# Tuning a minibinder against a flavodoxin-like protein

The starting design is a 67-residue minibinder with three helices, set against a flavodoxin-like domain-containing protein from a Clostridiales bacterium. All structures and outcomes here are model predictions, untested by experiment.

Target sequence: MKSVLIIYKSKTGFTKKYANWILEDVACNVATFDKVKKEDIDKHNIIVYGAGVHAGLIPGLKKIKKLVNFNDKKVLIFATGAAPNADEIVKPVIENNLADCISKVDFFYFESGINYENMGFFSRGLMKTFSKILNAKKDKTDAEKEMSTMIMTSYDNSKKEYVKPLTELLKEYQGK

Starting binder: MGLFDFFDPGDPEFVRAMLDVLRRYVKDPEEFRVLERNLLRWAREGSEASKRTFDASFVDYFFSKSS

A model of the two together, with the target as the first chain:
């Protein structure tokens, strides 16, 4: 039976949640991106890398491409993102990150969510900019109403069943 | 209702303000170029698909990085 290593890089916890759901269904070793070493990768036949999409990019993927020989290992990549799984969301991610290796990997996109519990100064400055743009309109009542409907709320649309195509393929690659 | 539903990508003042936001807050050059390209495509095409591409990349960047 071939060995599987899941490597994940998670800021908001959604990518970790998906990694844990995969672990429930498939016998895998797990490492976090910050702690994984080449020796860990060398010991496994199958590598799964997961990260949250950040500006249309898959964080850490350049390092994974350096550490993993995609001709020697079976590689699966999953990306988590707040938006629904639709072509206009997924195709740019593939083009921006995987154009050079898409024939060598299996790629999956998992819808996740937004966690505002850790909003910082960055989000406040952004809201000030939006307020200034909207308040350039002559009717401030319209601008205030528009701002109130723009407030982003935390939500979680992740679902365990979304991992099933990945876990079924992993079981196939493991030899069963 | 999406984050950008009240903004007009055909308004050059909106596009200019959004480019200024991206320049101010997006430090990695590769991430900036993706967000810039998505914004300018939405400004050019005005389609729901191009809007959703920009919206998703913007939201994943700005609202996942606050932690």

The binder's N-terminal loop and first helix cover a hydrophobic patch around target F130 and I133. Its second helix lies against target H54, A55 and L57, while its third reaches from target E88 across to M119 and L126. Each trial mutates the baseline, the best binder so far.

## Trial 1: K65P

K65, in the binder's C-terminal loop, only grazes target K11, H54 and F122. In terms of predicted binding, K65P makes the binder superior to the start and becomes the baseline. The proline rests against target T12, and its ring may steady the loop.

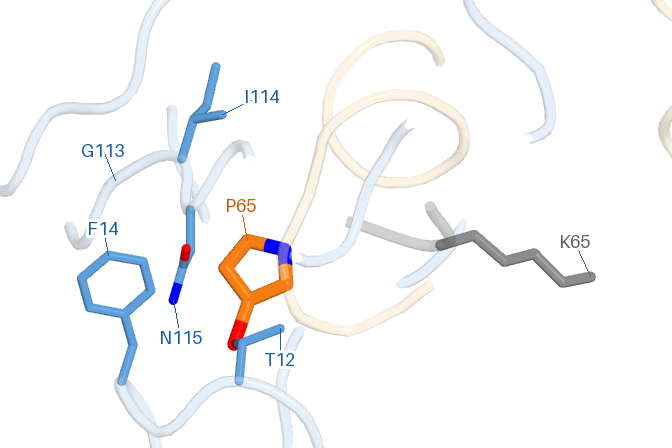
K65P near target T12, F14 and N115, with the old binder overlaid on the new pose: old side chain gray, new one orange, target residues blue. In every panel, a dashed line is a polar contact in that particular model; the text follows the consensus of the predictions, so the two can differ.

## Trial 2: L3I + D60G

Binder L3 touches target F130 and M150, while D60 in helix 3 hydrogen-bonds to the backbone of target A82. The pair seems highly unfavorable to modelled binding. I3 keeps only F130, and G60 loses the hydrogen bond. Glycine may also loosen the helix.

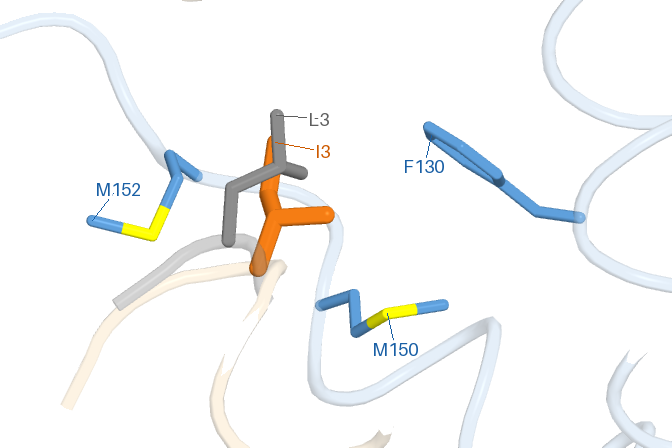
L3I beside target F130, M150 and M152.

## Trial 3: T53I + F63A

In helix 3, T53 bonds to the backbone of target E88 and touches P92; F63 nestles among target I114, M119, L126 and M152. Predicted binding with these mutations worsens sharply. I53 has no hydroxyl for the bond, and A63 reaches only I114, so either loss could be responsible.

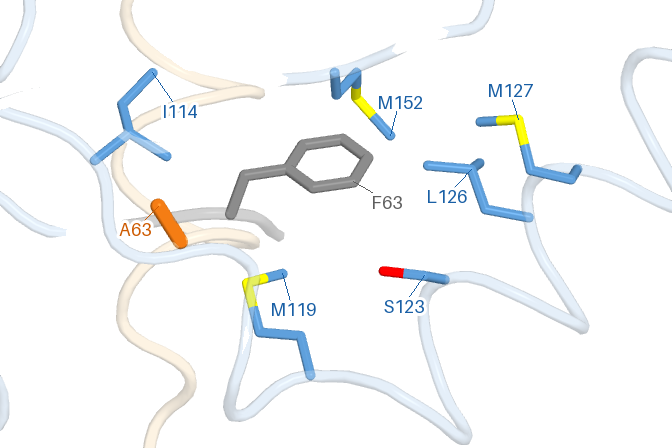
F63A among target I114, M119, L126 and M152.

## Trial 4: M1V + E31V

Binder M1 has no stable contact, whereas E31 in helix 2 hydrogen-bonds to target H54 and touches A55. The model rates this pair far inferior to the baseline. V1 stays uninvolved and V31 merely brushes the target, making the lost hydrogen bond a plausible cause.

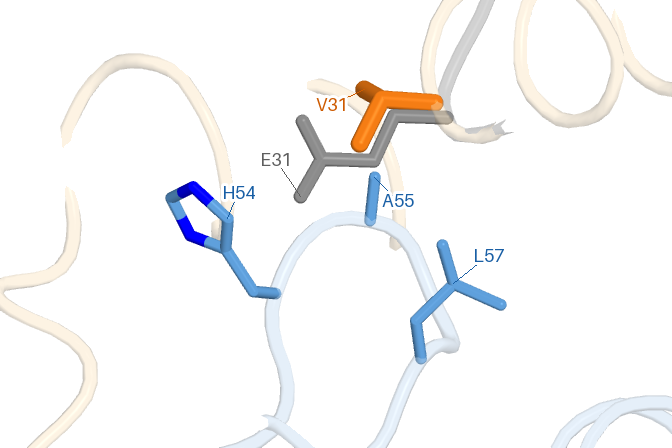
E31V near target H54, A55 and L57.

## Trial 5: F4W + S57H

F4 in the binder's N-terminal loop leans on target F130, and S57 in helix 3 on target A55. Together, the mutations appear strongly unfavorable to predicted binding. W4 keeps F130 and H57 adds target G56, so the contacts do not explain the drop.

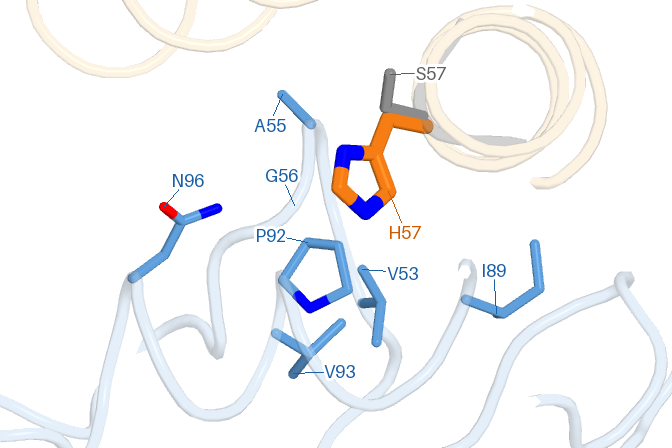
S57H near target A55, G56 and P92.

## Trial 6: Y61F + S66D

Y61 in helix 3 lies against target H54 and A55, and S66 in the tail bonds to the backbone of target V53. Computed binding improves, and both mutations join the baseline.

F61 keeps the same partners. D66 now hydrogen-bonds to target S10 and T15 and to the backbone of G13, F14 and T15. Such a cluster of donors suits a carboxylate and probably explains the gain, though neither mutation is tried alone.

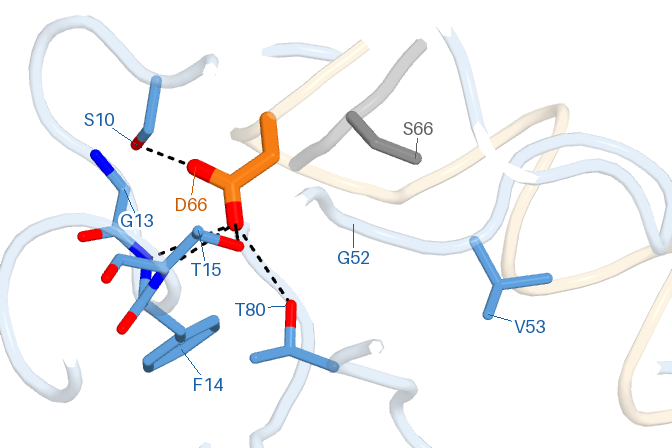
S66D beside target S10, G13, F14 and T15.

## Trial 7: L35S + F63M

L35 in helix 2 touches target A55, and binder F63 now contacts target I114 and M119. This pair is predicted to make the binder far inferior to the baseline. The model cannot place it reliably, leaving no new contacts to interpret. Losing the leucine's hydrophobic bulk or the rigid ring could each matter.

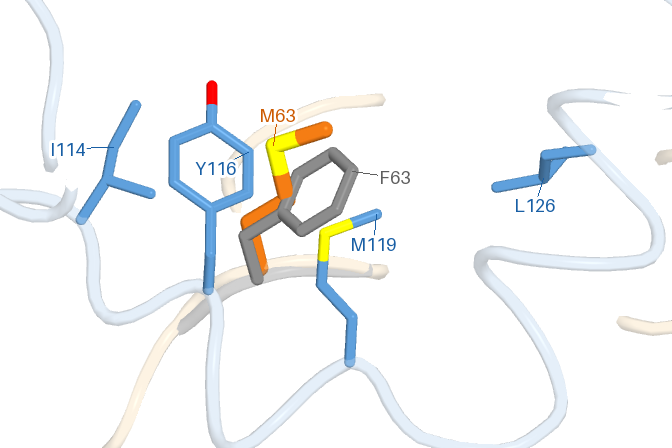
F63M near target I114, M119 and L126.

## Trial 8: A56V + S57Y

In helix 3, A56 skims target A83 and I89, and S57 touches target A55. These mutations look very unfavorable to modelled binding. V56 meets I89 and Y57 adds G56, but binder R37 and T53 lose their hydrogen bonds to target N96 and E88. The added bulk may shift the binder.

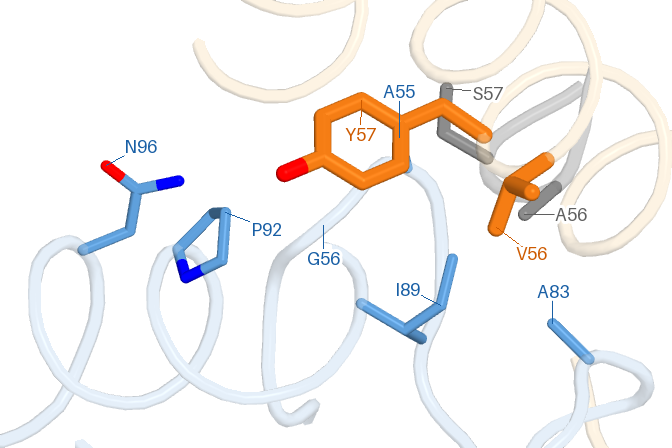
S57Y and A56V near target A55, G56 and I89.

## Trial 9: L35K + R52F

Binder L35 sits against target A55, while R52 in helix 3 forms a salt bridge with target E88. Expected binding falls steeply, and no trustworthy pose emerges. Phenylalanine cannot form that bridge, and lysine may put a charge in a nonpolar spot.

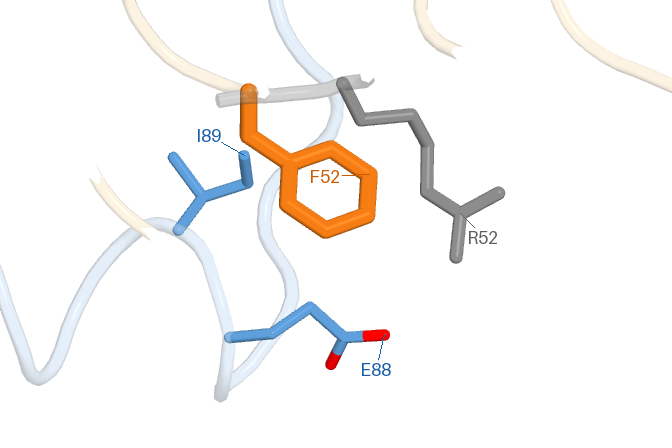
R52F near target E88 and I89.

## Trial 10: Y25I + F63H

Y25 in helix 1 touches target F122 and bonds to its backbone; binder F63 contacts target I114 and M119. In predicted binding, the result is far inferior to the baseline. I25 loses the bond. H63 trades M119 for target F14 and a bond to the G113 backbone, which may be poor compensation for a hydrophobic ring.

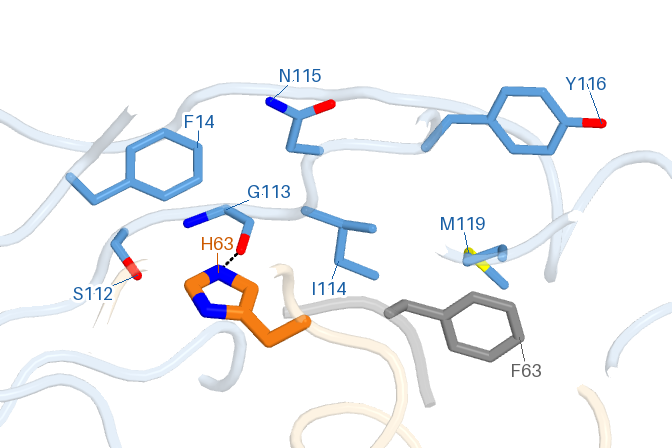
F63H near target F14, G113, I114 and M119.

## Trial 11: F4L + L35Y

Binder F4 rests on target F130, and binder L35 on target A55. The combination seems severely unfavorable to computed binding, and its pose is uncertain. Replacing L35 has now accompanied this result with small, charged and aromatic side chains. That suggests a need for leucine's fit, although another mutation is always present.

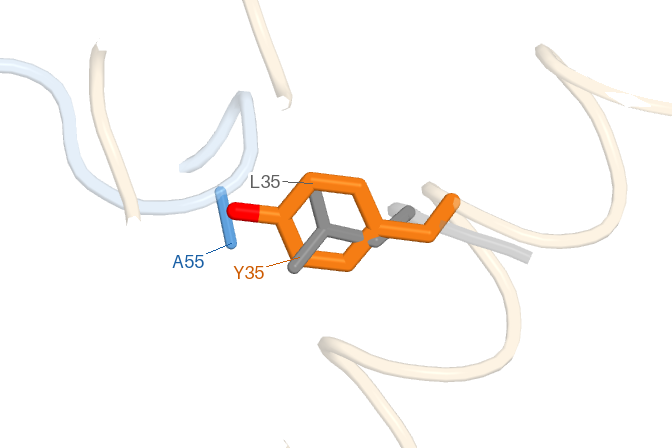
L35Y beside target A55.

## Trial 12: F7A

F7, in the binder's N-terminal loop, sits among target F130, I133, L134 and M150. Predicted binding with F7A worsens. Alanine makes no lasting contact, and neighboring binder F6 loses target E146 and T149. This lone mutation shows that the ring contributes, probably by filling the hydrophobic patch.

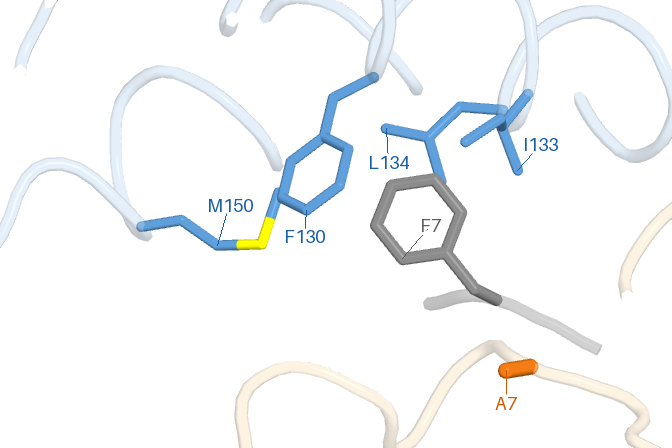
F7A near target F130, I133, L134 and M150.

## Trial 13: R52Y + F61N

Binder R52 pairs with target E88, and binder F61 covers target H54 and A55. The modelled binder comes out far inferior to the baseline. Y52 touches E88 and I89, and N61 hydrogen-bonds to H54. These new contacts apparently cannot replace the salt bridge, the aromatic packing, or both.

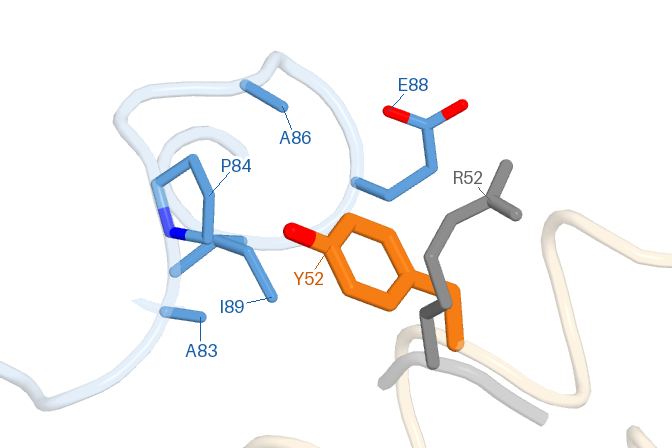
R52Y beside target E88 and I89.

## Trial 14: F6Q + A49P

F6 in the binder's N-terminal loop contacts target E146, T149 and M150; A49 in helix 3 just reaches target E88. The pair appears highly unfavorable to predicted binding and yields no dependable pose. Glutamine gives up a hydrophobic ring, and proline may distort the helix.

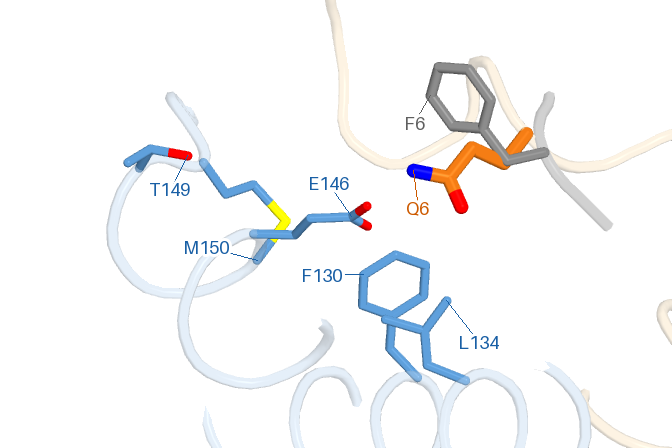
F6Q near target E146, T149 and M150.

## Trial 15: E31L + D60N

Binder E31 bonds to target H54, while binder D60 touches target V53 and bonds to the A82 backbone. Computed binding worsens. L31 contacts H54, A55 and L57 without a hydrogen bond; N60 keeps its bond but loses V53. Each mutation removes a negative charge, and either could matter.

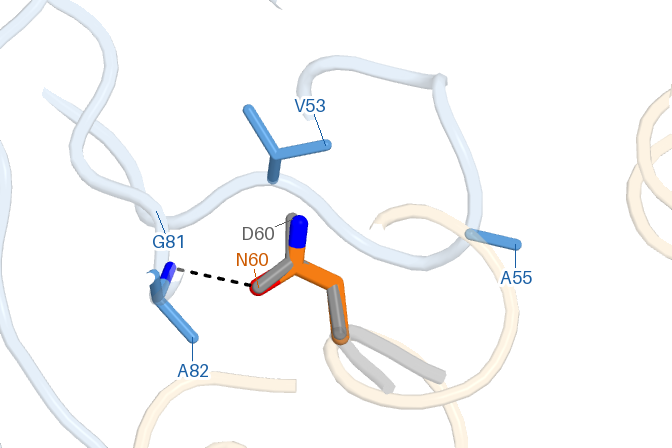
D60N near target V53, G81 and A82.

## Trial 16: L3M + S57F

Binder L3 now touches target F130 and M152, and binder S57 only target A55. The pair is predicted to make a superior binder and becomes the baseline.

M3 adds target F122, while F57 spreads across target A55, G56, P92 and V93. Histidine and tyrosine at this position missed P92 and V93, so a fully nonpolar ring may fit best. Each came with another mutation, however, and here M3 may share the credit.

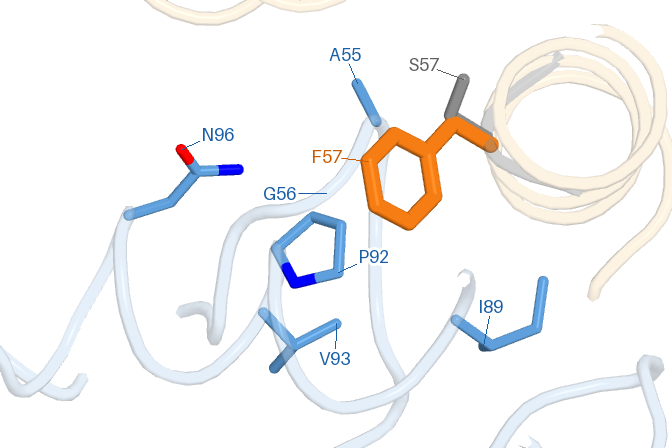
S57F among target A55, G56, P92 and V93.

## Trial 17: E31V + P65S

Binder E31 bonds to target H54, and binder P65 now lies against target G13, F14 and N115. The changes seem strongly unfavorable to modelled binding. V31 loses its bond, and although S65 gains one to H54, binder D66 loses its packing against target G13 and T15. A looser tail may contribute.

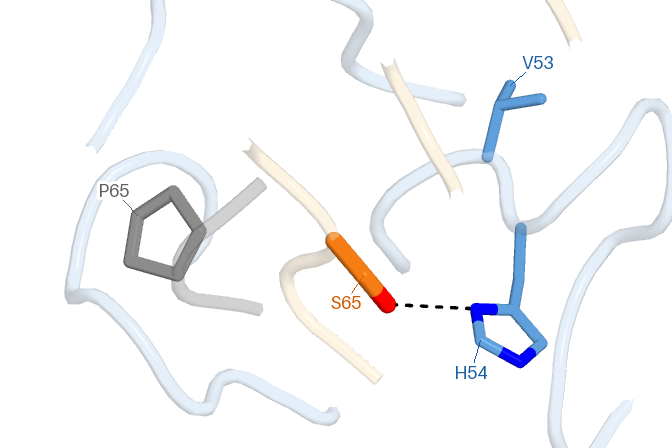
P65S near target V53 and H54, with the old binder overlaid on the new pose.

## What this target wants

The best design comes from trial 16 and carries L3M + S57F + Y61F + K65P + S66D. It has a confidently modelled interface and is predicted to bind far better than the start.

Final binder: MGMFDFFDPGDPEFVRAMLDVLRRYVKDPEEFRVLERNLLRWAREGSEASKRTFDAFFVDFFFSPDS

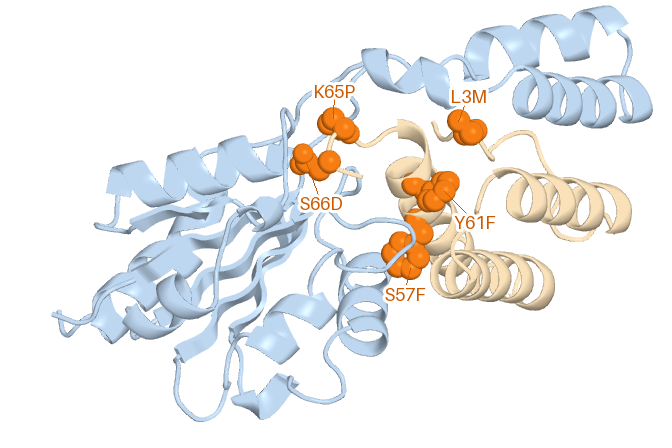
The final complex, target pale blue and binder pale orange, with side chains that differ from the start as orange spheres.

The predictions favor large hydrophobic side chains at binder positions 3, 4, 6 and 7, over the patch around target F130 and M150. Around target A55 they favor binder L35, F57 and F61, with F63 reaching toward target M119. In the tail, they favor proline at 65 and an aspartate at 66 facing the target's S10–T15 segment.

The polar contacts worth keeping appear to be binder E31 with target H54, binder R52 and T53 with target E88, and binder D60 with target A82. The predictions argue against trading these for hydrophobic bulk, replacing L35, shrinking the phenylalanines or making them polar, and putting glycine or proline in helix 3. Only K65P and F7A are tried alone, so the other preferences are inferred from pairs.